Designing a minibinder against the copper chaperone PCu(A)C

The starting design was a helical minibinder of 65 residues with no reliably predicted position on its target, the copper chaperone PCu(A)C from Rhodanobacteraceae. All structures and all gains, losses and ties described here were computed, not measured.

Target sequence: MMIRTLPLWLAGLLLVGGAHATQAEHIHASKAWIRLLPGNLPAGAFVALENSGDQPASLHSGQSPAYGEVMLHKSSTEGGMGRMQMVDNMPVPAHGKAALSPGGYHLMLMNAQHPVKVGDTVTIGLQFSDGSVLNTDFIVRPANTIDGSEPPPTPGTDQSGH

Starting binder sequence: MTKEELFDKLLKKMYKFLKKNKDADLSKEFREFFKEFKGDFDPEKLEKAFRESKDEFMFYVKRKQ

Predicted structure:
């Protein structure tokens, strides 16, 4: 006796959602900070990214009205002076984490369009491979900062142990 | 001199050393510079922060060449 059952492909078709989910919608940014170096030296931007989505994301670069040039780089501390490598993207795994960190992937910020000072907030649009953007506020910190979880600097002064 | 002015002076001196001594150990010259000023800075913390900024320093040096 042949059973006339609906093909499994019809049930699969009902489960296919036409969602146009963007990568940025599933990314939570935290601990975003900029290490400011004096003069015309580039600044470094760092942030922790958490992906709550079922699909991987890929960070390509960033854009900010505060800087004329923003570049994604990957560094390594292995082998001494480290290797500077311009890269096309940083993966953020599905249900996973990635970071722009001082010893790894980070954004290099160049050609400031106006003076940037410690304590400022600089917005960077984090650009993902699907064209989506996550606007993230980065706090500008002194060059001796090693951990972006420190309290923000007080306005107009450095925090120091007197 | 403010701590910001001292820090800026330190970085400018290290930049000059980098330009003159391309093979120099950045960690060593950084520590020596900091010892001469005897500031309130933690020299190990500042050395770590400078090492973590090496891409920015080297990128700047290479673009000036």

Each variant was built from, and compared with, the best design so far, called the reference. Edits always name binder residues.

The first variant, K45Q/E56A/F59Y, changed helix 3, where the old residues had no dependable contacts. Against the reference, it was predicted to be a poorer binder. Its placement remained uncertain, so contacts offered no explanation.

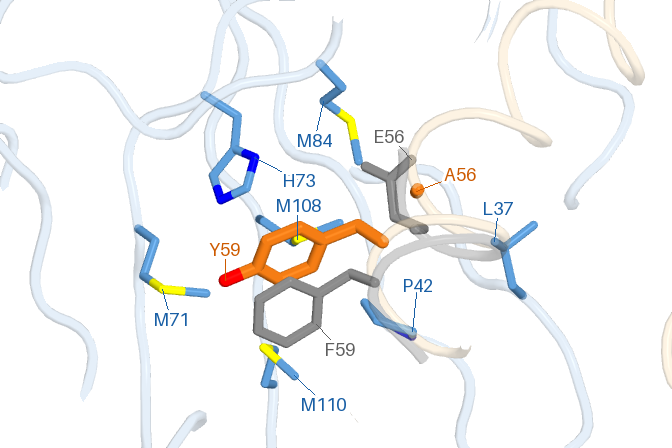
F59Y and E56A near target L37, P42, M84 and M108, with old side chains gray, new ones orange and target residues blue. Here and below, any dashes link polar atoms that lie close in one sampled model; the text counts only contacts that most of the models share.

F59W alone enlarged the same aromatic side chain, which had no established partner. The binder was expected to bind less readily, and still had no settled pose.

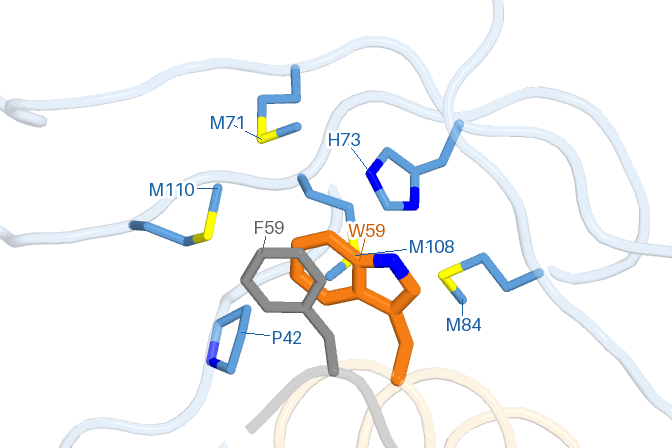
F59W near target M71, M84, M108 and M110.

D8N removed a negative charge from helix 1, at another position without known contacts. This variant performed on par with the reference in the prediction, and its docking stayed unresolved.

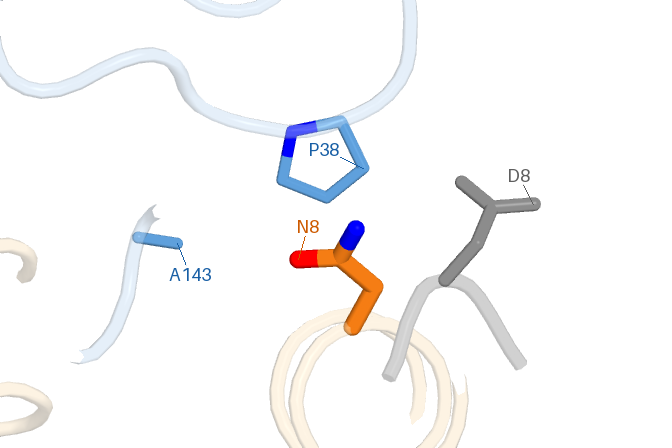
D8N near target P38 and A143.

D8E/A49Q lengthened that acid and replaced a helix 3 alanine, neither reliably placed on the target. The edits were predicted to leave a poorer binder, again with no trustworthy interface.

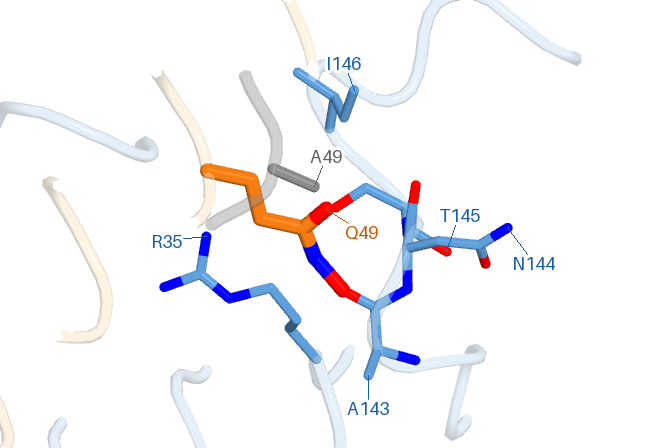
A49Q near target R35, N144 and I146.

L11I/D55K/F57M exchanged hydrophobic residues in helices 1 and 3 and reversed a charge, all at positions without defined contacts. The binder was computed to bind about as before and remained unplaced.

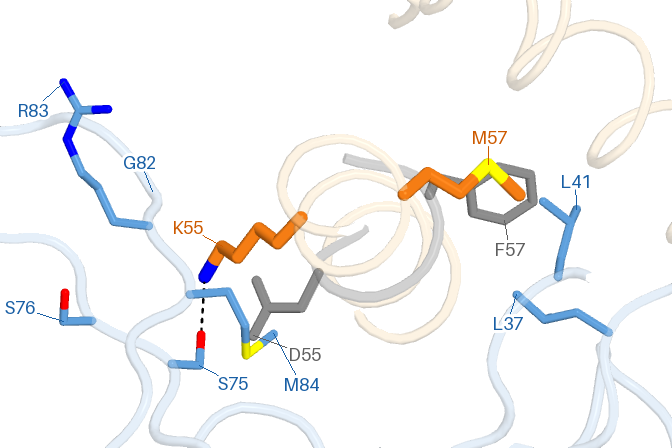
D55K and F57M near target L37, L41, S75 and R83.

F59P put proline in place of the still unpartnered F59. The variant fared worse than the reference in the model. Proline tends to disrupt helices, but without a reliable pose that explanation was only a guess.

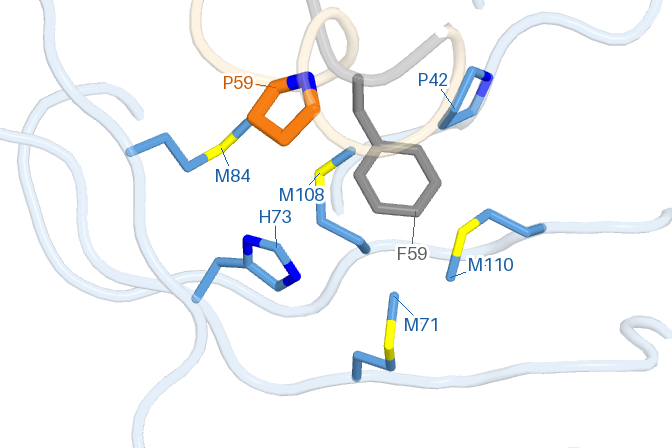
F59P near target M71, M84, M108 and M110.

D55E lengthened a helix 3 acid that had no assigned partner. The prediction was a poorer binder, with no dependable contacts to show why.

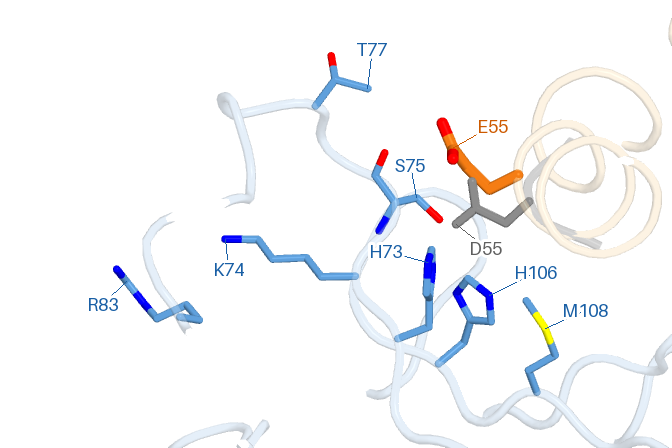
D55E near target H73, K74, S75 and R83.

L46A/E56K/F59V shrank two hydrophobic residues and reversed a charge in helix 3, whose contacts were still unknown. The binder was expected to bind less readily, and its position stayed in doubt.

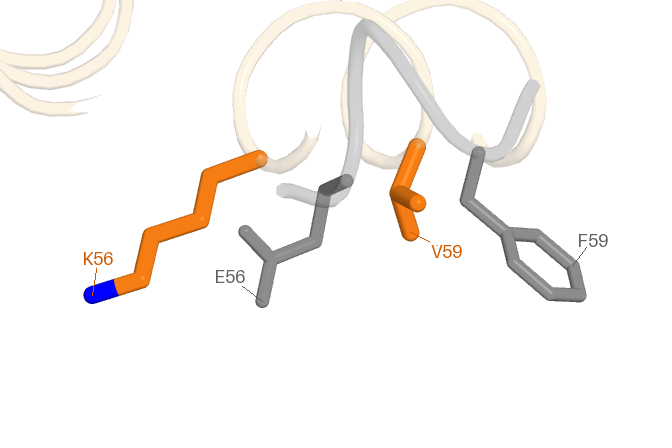
F59V and E56K, with the old binder overlaid on the new pose and no target residue close enough to draw.

K3E reversed the charge of a lysine with no defined partner near the start of helix 1. The variant was predicted to perform far better and became the reference. The binder now had a credible pose, with E3 hydrogen-bonded to target loop residue N144. A carboxylate can accept a hydrogen bond from asparagine, and negative charge suits a helix's amino end, so the edit may have both anchored and steadied the helix.

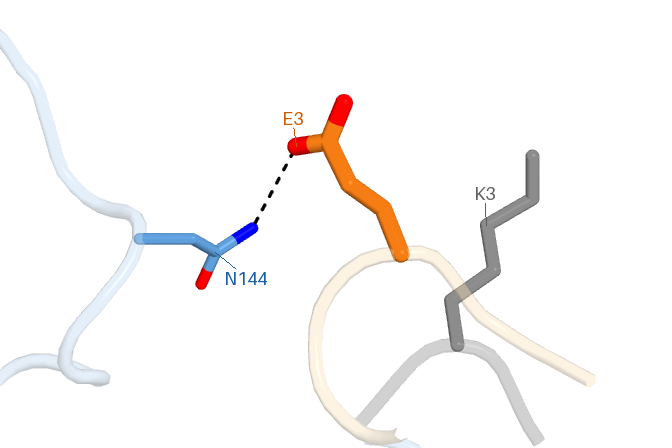
K3E beside target N144, with the old binder overlaid on the new pose.

K48R/Q65S changed a helix 3 lysine that lay against target I146 and a terminal glutamine with no lasting contact. The pair was predicted to leave a far poorer binder. R48 still met I146, S65 stayed free, and binder S53 gained a hydrogen bond to target R35. These contacts did not explain the loss.

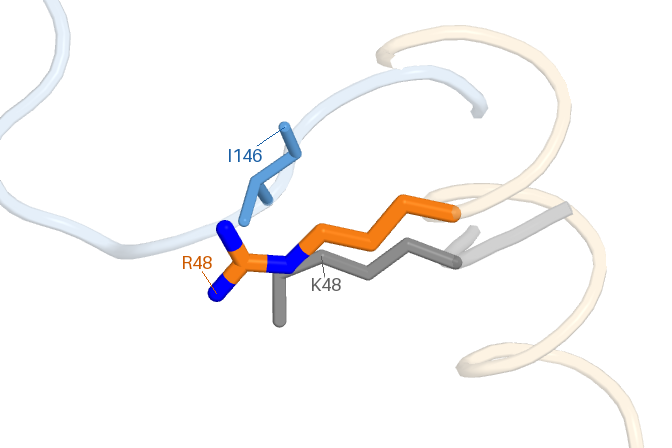
K48R beside target I146.

Y15Q replaced a helix 1 tyrosine that only grazed target L41. The binder was expected to bind less readily. Glutamine grazed L41 too, so the cause was unclear, though the ring may have covered the leucine better or supported the binder's fold.

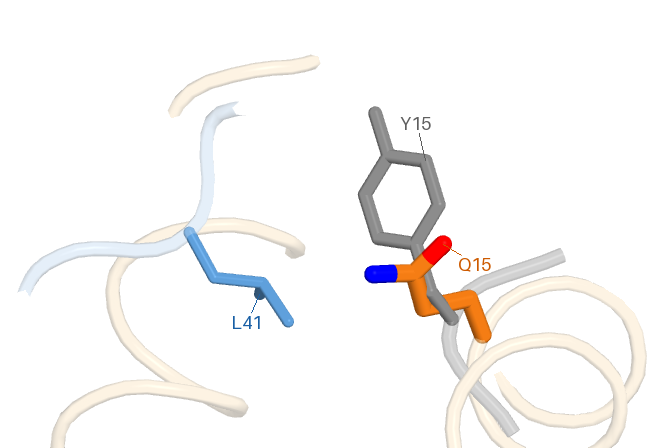
Y15Q beside target L41.

Next came L11V/E52D/F59W. On the target, L11 had rested on P38, E52 had formed a salt bridge with R35 and touched P102, and F59 had packed against M71, M84, M108 and M110. The variant performed far worse in the prediction. V11 kept P38, while W59 traded M71 for P42. D52 kept P102 but held R35 only through a backbone hydrogen bond, and binder S53 also bonded to R35. The shorter acid's lost salt bridge was a plausible cause, though no edit was isolated.

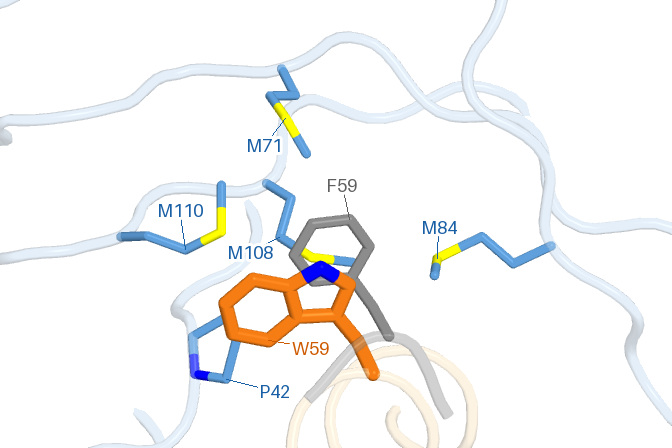
F59W among target P42, M71, M84, M108 and M110.

L6Y/F59W changed a helix 1 leucine with no persistent target contact and the phenylalanine on that methionine patch. The edits were predicted to give a better binder, and both were carried forward. Y6 made no steady contact, while W59 kept the methionines and added target P42. Binder D55 stopped packing on target H106, and binder R63 lost its salt bridge to target E69. Flexible methionines can mould around a broad ring, but F59W had been in two losing variants, so any benefit probably depended on context, and L6Y may have contributed.

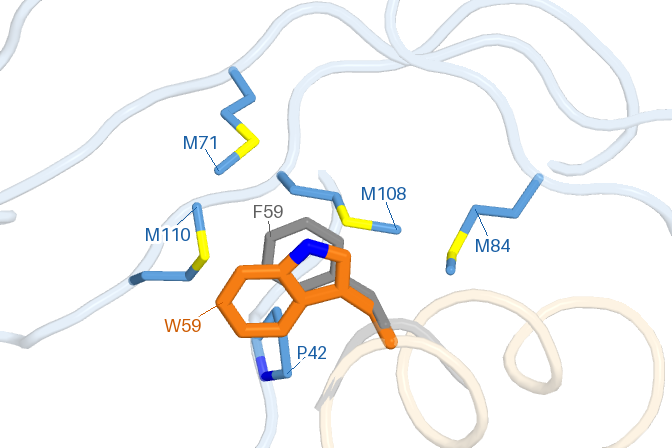
F59W against target P42, M71, M84, M108 and M110.

A49L/E52D enlarged an alanine resting on target N144 and shortened the glutamate paired with target R35. The binder was computed to bind far less readily. L49 reached target I146 as well as N144, but D52 retained only P102, and binder E56 lost contact with target M108. Aspartate again seemed too short for the salt bridge, although the bulkier leucine could also have hurt.

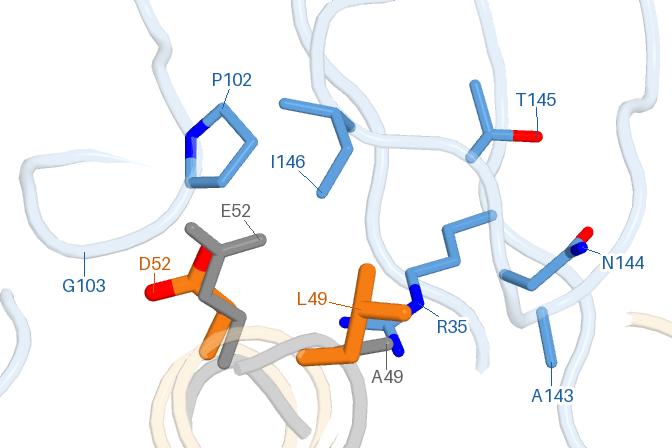
A49L and E52D near target R35, P102, N144 and I146.

E52D/E56F combined that shortening at the R35 salt bridge with replacement of E56, which lay against target L37, P42 and M108 and hydrogen-bonded to H106. The variant did far worse than the reference in the model. No reliable pose survived, so contacts could not apportion the blame, but every variant containing E52D had now fallen sharply.

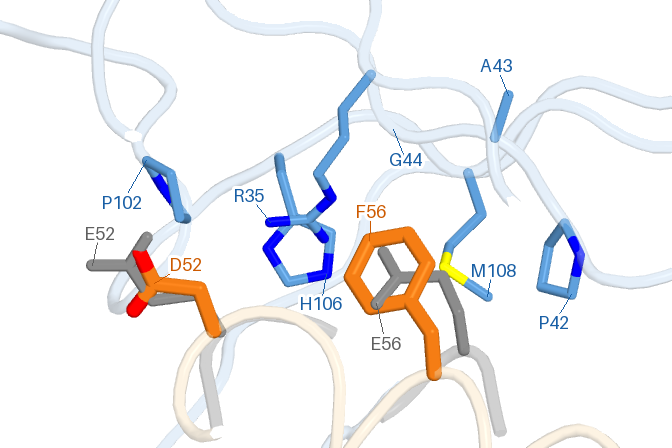
E56F and E52D near target R35, P42, H106 and M108.

D55L/E56F/F57I changed adjacent helix 3 residues. On the target, D55 had hydrogen-bonded to H73 and S75, E56 had the contacts just described, and F57 had touched L37 and L41. The edits were predicted to leave a better binder, which became the reference. L55 lay on target G82, I57 kept L41, and F56 settled against A43, G44, F46, M84, H106 and M108.

Elsewhere, binder K45 gained a salt bridge to target E150, E52 packed on R35 and W59 on H73, while binder S53 and Y60 left target L37 and N40, respectively. The small target residues A43 and G44 plausibly made room for a ring on a largely nonpolar surface ill suited to an acid. No edit could be credited alone, and E56F had succeeded only in this combination, with E52 intact.

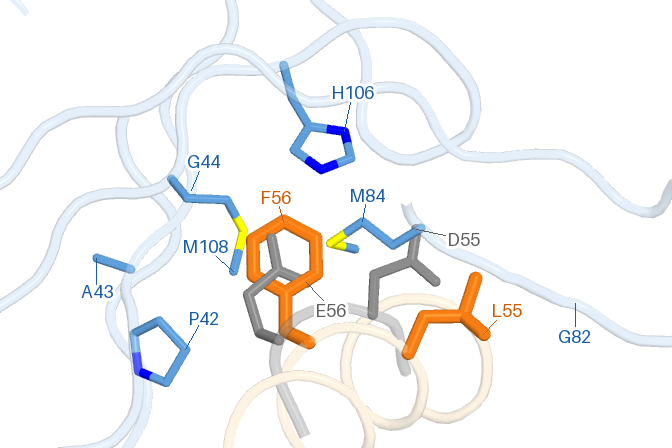
E56F and D55L near target A43, G44, G82, M84, H106 and M108.

E4F/F7Y/F56W altered both contacting helices. E4 had touched target P142 and hydrogen-bonded to T157, F7 had rested on A143 and N144, and F56 occupied the patch around G44. The binder was expected to bind far less readily. F4 touched target V118 and P142 but lost the hydrogen bond, Y7 kept the same partners, and binder D8 gained target P38. W56 additionally reached target R35 and L37. Crowding near R35 or the missing hydrogen bond may have outweighed the extra packing.

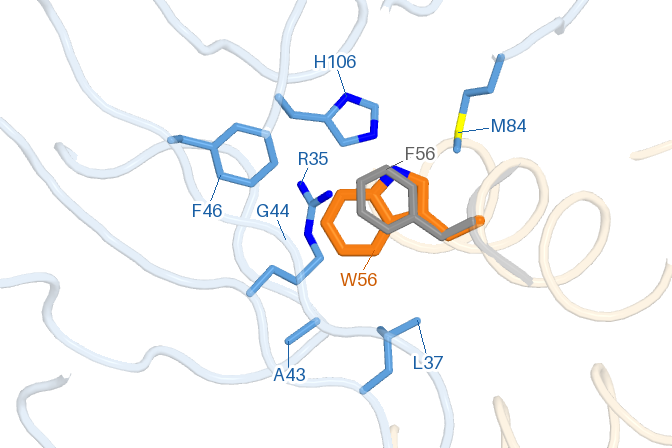
F56W among target R35, L37, G44, F46, M84 and H106.

The best design overall carried K3E/L6Y/D55L/E56F/F57I/F59W. It had a confidently modelled interface and was predicted to bind far better than the start.

Final binder sequence: MTEEEYFDKLLKKMYKFLKKNKDADLSKEFREFFKEFKGDFDPEKLEKAFRESKLFIMWYVKRKQ

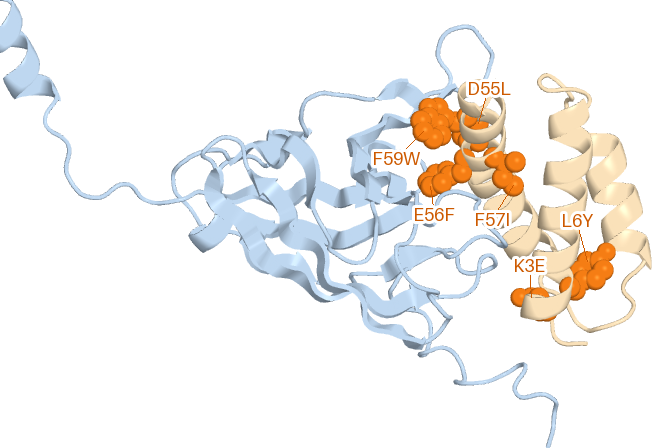
The final complex, with the target pale blue, the binder pale orange and side chains that differ from the start as orange spheres.

For this target, the predictions favor an aromatic core on helix 3: binder F56 over target A43, G44 and F46, and W59 on M71, M84, M108 and M110. Nonpolar L55 and I57 flank it, with Y60 against target L41, P42 and M110. Around that core they favor long charged side chains, above all binder E52 opposite target R35, with K45 opposite E150 and R63 opposite E69. On helix 1, they favor E3 for bonding to target N144 and Y15 beside L41, while the best design also retained E4, F7 and L11 against target loops.

The predictions disfavor glutamine at binder position 15 and, from combined edits only, aspartate at 52. K48R/Q65S and E4F/F7Y/F56W are also combinations to avoid. Extra bulk was not reliably rewarded, and the aromatic edits were favored only in designs that kept both E3 and E52.